# Editing a minibinder against a bacterial CsbD family protein

Target, a CsbD family protein: MNAEILKGKWKEIKGEVKTKWGKLTDDDLTTVEGNEEKLLGLLQQRYGYARDKAEQDYKEFMDRYVKTDSTKR

Starting minibinder, the first template: MSEIERRVAKRIAELIKENKIVSLRNSSIEKELLKMSEKELIKFIEENLEIVDREGDVLYLIIRFGDYIFLGAYNLKENGIFGFSIEKA

A model of the two together, with the target as the first chain:
């Protein structure tokens, strides 16, 4: 797997995060790059989620990517 | 192996052992990784880690575990990871 493919997947994930959680800004997404804890904190802050809710929604979102990415395209 | 790769592998092993990588929680992959001691897990990650690019303080990396590939972005300033598992490539 080459670097451009991996970076493309990361950009796609950031785009899907922005689509799913529209209250996150581009600056928010840059701030959380490489840090799940910060992303979860922003979900709590922007959406008023309890931590467990933020984690559950994030994991469900990421589980979709595992299945979709391995079988498509 | 570089000192950066050793530092990253050690930190990822710590995060896995502490259940701090949310995308791996309750996965069969995490269960297998948790069977290793921390020392064994560090060595496993060191041997299977590939840093594929770097943008500033962010490393883009993969870790191979059997038929699975983990994709992630590691932040060198934060010593944190944003990662997920991908089933067989």
């Amino acid at each position: 797997m080459n670097a451009e493919i991996l970076k493309g997947k990361w950009k796609e994930i950031k785009g899907e995060v922005k689509t799913k959680w529209g209250k996150l800004t581009d600056d928010d997404l840059t701030t959380v790059e490489g840090n799940e804890e910060k992303l979860l904190g922003l979900l709590q802050q922007r959406y008023g989620y309890a931590r467990d809710k933020a984690e559950q929604d994030y994991k469900e979102f990421m589980d979709r990517y595992v299945k979709t990415d391995s079988t498509k395209r | 192996m570089s000192e950066i790769e050793r530092r990253v592998a050690k930190r990822i092993a710590e995060l896995i052992k502490e259940n701090k990588i949310v995308s791996l929680r309750n996965s069969s992959i995490e269960k297998e990784l948790l069977k290793m001691s921390e020392k064994e897990l560090i060595k496993f990650i060191e041997e299977n880690l590939e840093i594929v690019d770097r943008e500033g303080d962010v490393l883009y990396l993969i870790i191979r575990f059997g038929d699975y590939i983990f994709l992630g972005a590691y932040n060198l300033k934060e010593n944190g990871i944003f990662g997920f598992s991908i089933e067989k490539a």

Nothing here is measured: all structures and effects on binding are computed predictions.

## Trial 1: p.Leu71Ile

Binder Leu71, on strand 3, rests against target Met1 and Leu6. Does p.Leu71Ile make the binder stickier?

Prediction: No, it is modelled as about equally sticky, and the template stays. Isoleucine meets the same two residues, suggesting that this hydrophobic patch accepts either shape.

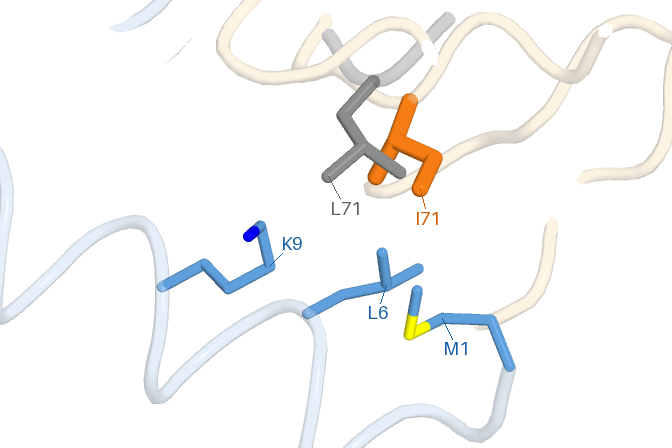
The p.Leu71Ile site, with the old side chain gray, the new one orange, and target Met1, Leu6 and Lys9 blue. These views use one predicted model apiece and draw its polar contacts as dashes; the discussion ignores those that don't recur across predictions.

## Trial 2: p.Phe82Tyr

Binder Phe82, on strand 4, nestles among target Trp10, Ile13, Gly34, Glu36, Leu39 and Tyr58. What is the expected effect of p.Phe82Tyr?

Prediction: It is expected to diminish binding and is dropped. The variant cannot be placed reliably on the target. The added hydroxyl may be hard to accommodate in a largely hydrophobic pocket.

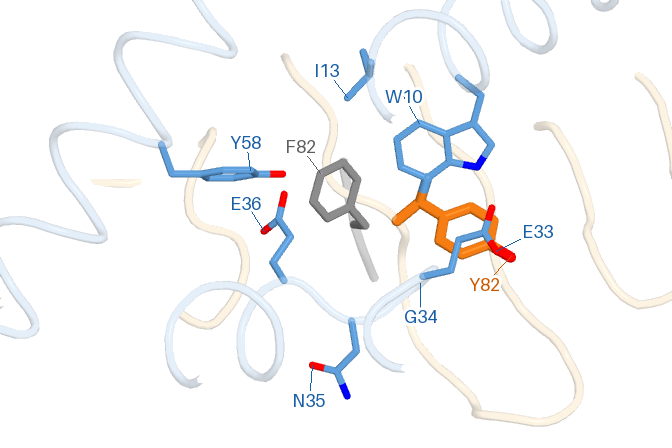
The p.Phe82Tyr site, with target residues including Trp10, Ile13, Glu36 and Tyr58.

## Trial 3: p.Glu55Asp

Binder Glu55, on strand 1, lies against target Lys7 in a salt bridge, near the like-charged target Glu33. Is p.Glu55Asp an edit I would regret ordering?

Prediction: Not really; predicted binding is about unchanged, and the template stays. The shorter aspartate makes no lasting contact. Binder Val52 also leaves target Leu6, and binder Gly83 loses a backbone hydrogen bond to target Glu36. Reduced repulsion may offset these losses.

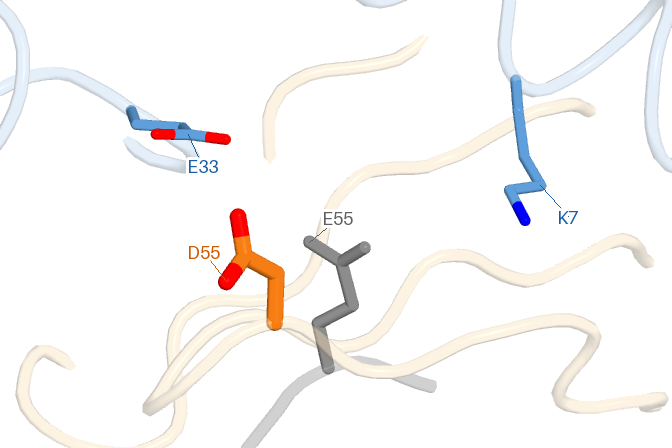
The p.Glu55Asp site, with target Lys7 and Glu33.

## Trial 4: p.Lys20Glu

Binder Lys20, in a loop, just grazes target Glu36 and Glu37. Is p.Lys20Glu a help, a hindrance or neither?

Prediction: A hindrance to modelled binding, so lysine stays. No dependable arrangement of the complex emerges. A negative charge beside two target glutamates plausibly repels them.

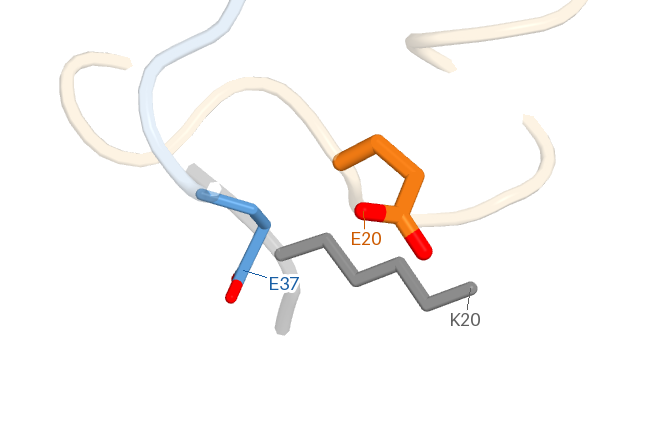
The p.Lys20Glu site, with target Glu37.

## Trial 5: p.Lys88Pro

Binder Lys88, on strand 4, has no consistent target partner. Does p.Lys88Pro tighten the binder's hold?

Prediction: No, the computed hold is about the same, and the template stays. Proline meets target Asp69, while binder Gly83 loses its hydrogen bond to target Glu36. So close to the chain's end, proline perhaps has little structure to disturb.

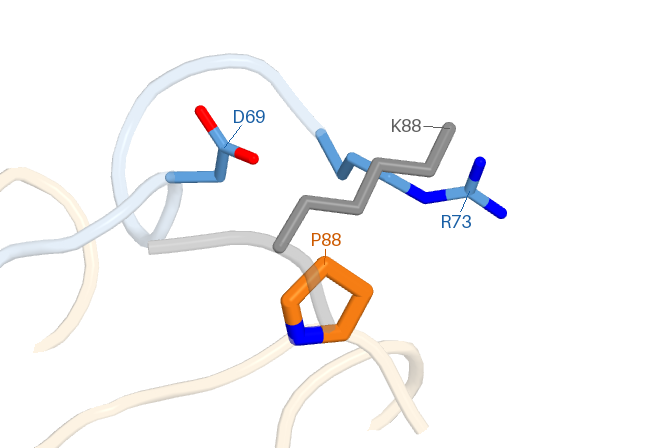
The p.Lys88Pro site, with target Asp69 and Arg73.

## Trial 6: p.Glu78Thr

Binder Glu78, in a loop, forms a salt bridge with target Lys38. In short, what should p.Glu78Thr do to binding?

Prediction: It is expected to have essentially no effect and is not adopted. Threonine instead hydrogen-bonds to target Asn35, so one polar contact apparently substitutes for another.

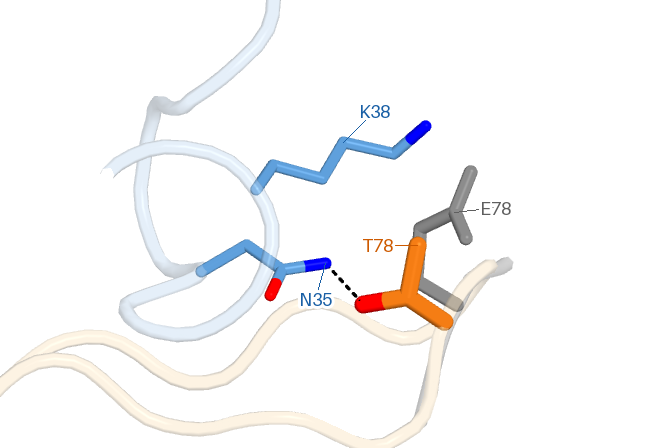
The p.Glu78Thr site, with target Asn35 and Lys38.

## Trial 7: p.Tyr68Lys

Binder Tyr68, on strand 3, makes no lasting contact with the target. Would I regret ordering p.Tyr68Lys?

Prediction: No, predicted binding improves, and the edit joins the template. Lysine has no regular partner either. Elsewhere, binder Val52 reaches target Asn2 and binder Asn75 pairs backbones with target Gly34, while binder Gly83 loses its bond to target Glu36. Direct contacts do not explain the gain, which may be indirect.

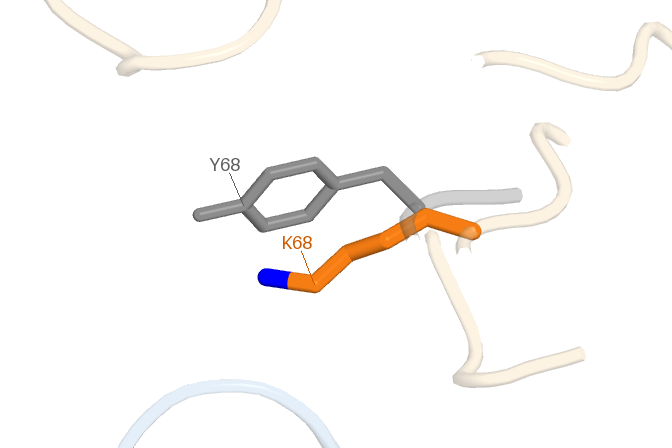
The p.Tyr68Lys site, with no target residue near enough to draw.

## Trial 8: p.Arg25Asp

Binder Arg25, in a loop, forms a salt bridge with target Glu55. What is the verdict on p.Arg25Asp: help, hindrance or neither?

Prediction: A large hindrance to computed binding, so arginine stays. The variant's position on the target is uncertain. Reversing the charge probably turns attraction to that glutamate into repulsion.

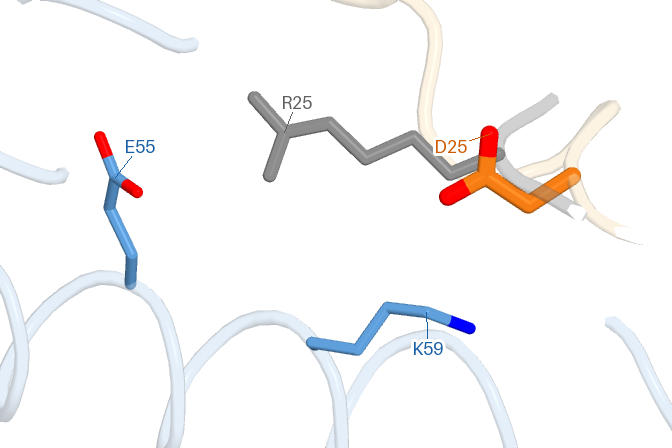
The p.Arg25Asp variant laid onto the template's pose, with target Glu55 and Lys59.

## Trial 9: p.Lys88Ile

Binder Lys88 still lacks a regular target partner. Does p.Lys88Ile make the binder stickier?

Prediction: No, it is modelled as less sticky, and the edit is dropped. Isoleucine finds no partner either. Binder Tyr60 gains contact with target Trp10, while binder Val52 loses target Asn2. These shifts do not clearly explain the decline.

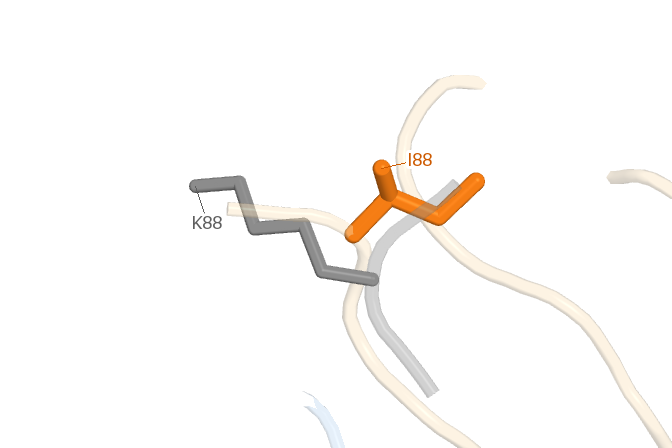
The p.Lys88Ile site, with no target residue within drawing range.

## Trial 10: p.Lys20Pro

In this template, binder loop residue Lys20 only brushes target Glu36. What effect on binding is expected from p.Lys20Pro?

Prediction: It is expected to diminish binding greatly and is discarded. The complex has no trustworthy geometry. Like glutamate, proline removes a positive charge near an acidic patch, which may hurt, and its ring may also distort the loop.

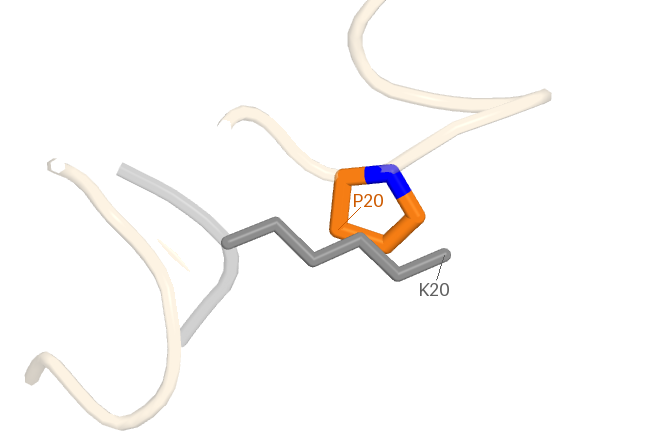
The p.Lys20Pro site, with no target residue close enough to show.

## Trial 11: p.Lys88Gln

Binder Lys88, near the chain's end, holds nothing steadily on the target. Is p.Lys88Gln an order I would regret?

Prediction: Probably; predicted binding worsens, so lysine stays. Glutamine is likewise unengaged. Binder Tyr60, Phe82 and Gly83 gain contacts, while binder Val52, Ile62 and Asn75 lose some. Lost charge alone is an unconvincing reason, since the earlier template tolerates proline here, and the cause remains unclear.

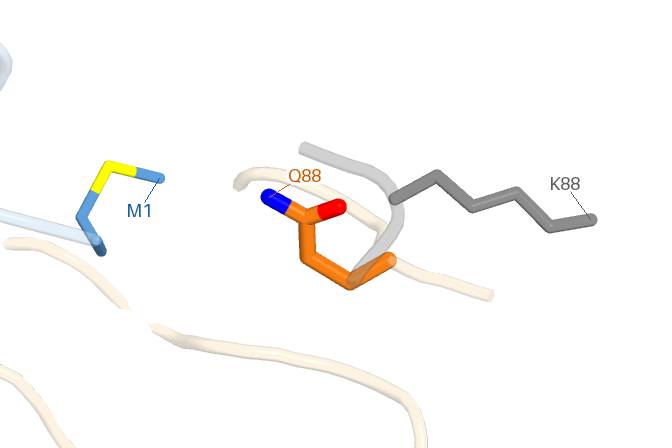
The p.Lys88Gln site, with target Met1.

## Trial 12: p.Ala73Gln

Binder Ala73, on strand 3, scarcely reaches target Gly34. Does p.Ala73Gln help, hinder or do neither?

Prediction: It helps modelled binding and joins p.Tyr68Lys in the template. Glutamine lies against target Trp10, Glu33 and Gly34 and hydrogen-bonds to the Gly34 backbone. Target Glu33 loses its hydrogen bond with binder Tyr60 but is no longer close to the like-charged binder Glu55, and binder Phe82 leaves target Ile13. The longer side chain probably fills unused space while satisfying a backbone polar group.

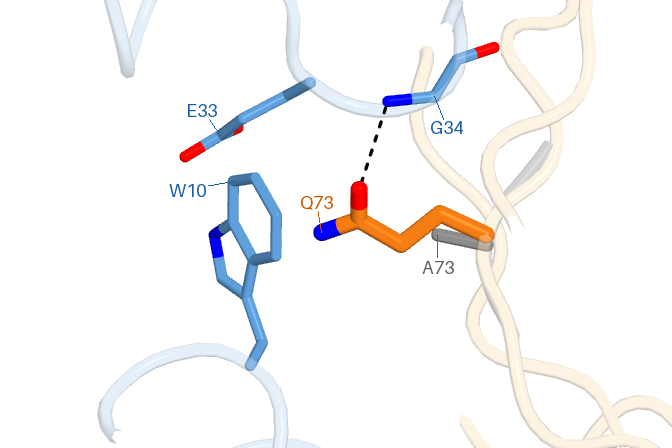
The p.Ala73Gln site, with target Trp10, Glu33 and Gly34.

## Trial 13: p.Asn75Ser

Binder Asn75, on strand 3, hydrogen-bonds to the backbone of target Glu33 and sits against target Gly34, pairing backbones with it. Does p.Asn75Ser give a stickier binder?

Prediction: No, it is computed to be far less sticky, so asparagine stays. Serine still touches target Gly34, but both hydrogen bonds vanish. Among other shifts, binder Lys68 loses a salt bridge that it makes with target Asp69 in this template. Serine is probably too short to secure the target's loop.

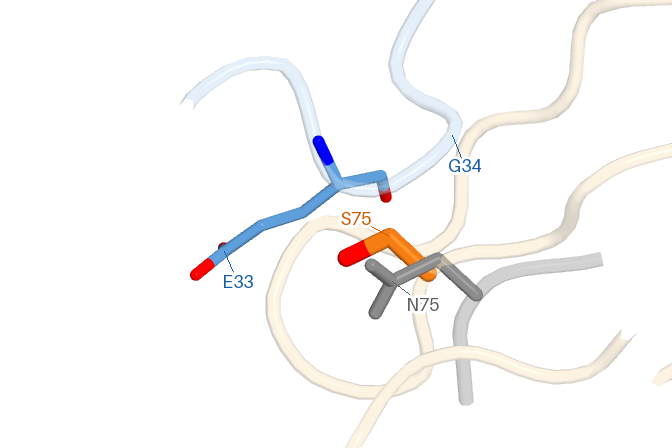
The p.Asn75Ser site, with target Glu33 and Gly34.

## Trial 14: p.Tyr60Trp

Binder Tyr60, on strand 2, leans on target Leu6 and Lys7. Briefly, how should p.Tyr60Trp affect binding?

Prediction: It is expected to diminish binding and is not kept. Tryptophan retains both partners and adds target Trp10. Binder Leu71 and Phe84 also gain packing, but binder Asp53, Glu55 and Lys68 lose some. The larger ring may nudge the interface out of its preferred fit.

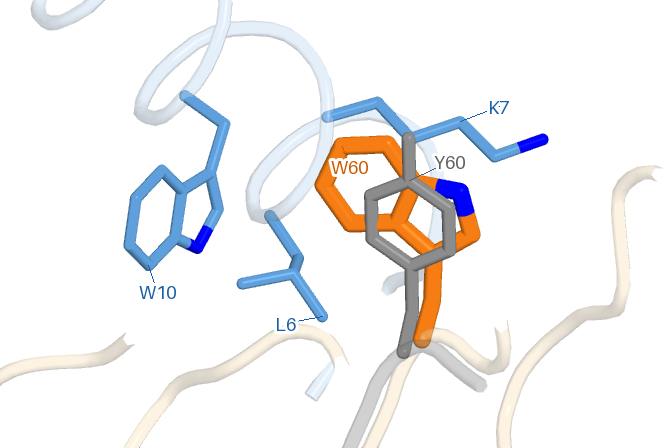
The p.Tyr60Trp site, with target Leu6, Lys7 and Trp10.

## Trial 15: p.Arg25His

Binder loop residue Arg25 now has a backbone hydrogen bond to target Lys59 alongside its salt bridge with target Glu55. Would ordering p.Arg25His bring regret?

Prediction: Probably; predicted binding gets much worse, and the template stays. Histidine merely skims target Lys59, and binder Lys68 and Glu78 lose contacts too. Shorter and mostly neutral, histidine probably shares aspartate's problem: it cannot deliver a positive charge to the target glutamate.

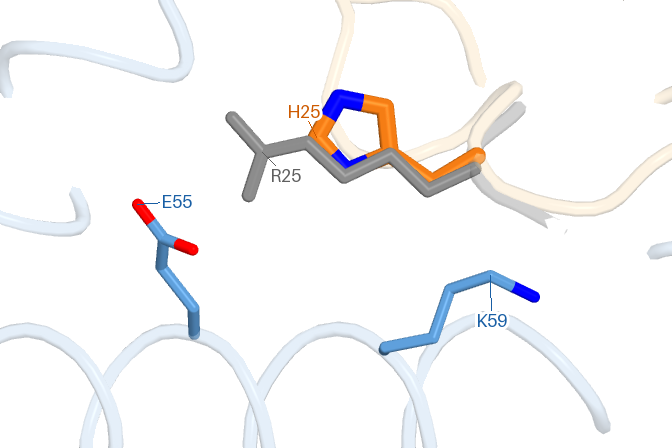
The p.Arg25His site, with target Glu55 and Lys59.

## Trial 16: p.Gly83Pro

Binder Gly83, on strand 4, makes only glancing contact with target Tyr58 and Met62. Is p.Gly83Pro a help, a hindrance or neither?

Prediction: A large help to computed binding, and the edit enters the template. Proline itself only brushes target Glu36 and Met62. However, binder Val22 now reaches target Leu40, and binder Ser23 hydrogen-bonds to target Glu36 and rests on target Tyr58. Replacing flexible glycine may fix the backbone in a shape that seats the neighbouring loop better.

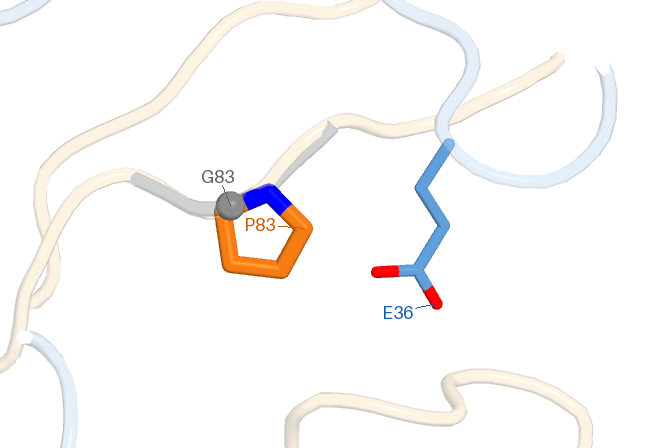
The p.Gly83Pro site, with target Glu36.

## The design with p.Tyr68Lys, p.Ala73Gln and p.Gly83Pro

The best design carries these three edits. Its interface is confidently modelled, and it is predicted to bind far better than the starting minibinder.

Final sequence: MSEIERRVAKRIAELIKENKIVSLRNSSIEKELLKMSEKELIKFIEENLEIVDREGDVLYLIIRFGDKIFLGQYNLKENGIFPFSIEKA

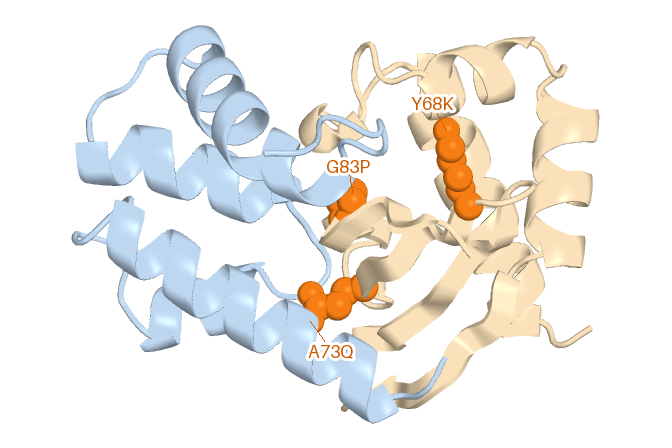
The whole final complex, with the target pale blue, the binder pale orange and the side chains that differ from the start as orange spheres.

## What this target wants from a binder

The predictions favor a sheet that grips the backbone of the target's Glu33 to Glu36 stretch. Binder Ile81 pairs backbones with it, while the amide side chains of Gln73 and Asn75 add hydrogen bonds that alanine and serine, respectively, do not supply.

Around this anchor, they favor well-fitted aromatic rings: binder Phe82 against target Trp10 and Leu39, and binder Tyr60 against target Leu6 and Lys7. They also favor arginine at binder position 25 to reach target Glu55, lysine at binder positions 20 and 68, and proline at binder position 83, whose benefit appears indirect.

Binder positions 55, 71 and 78 tolerate the replacements tried. The predictions argue against replacing binder Lys20 or Arg25, shortening Asn75, enlarging Phe82 or Tyr60, or putting isoleucine or glutamine at position 88. Proline needs judging site by site along the binder: it is strongly favored at 83, tolerated at 88 in the starting design, and best avoided at 20.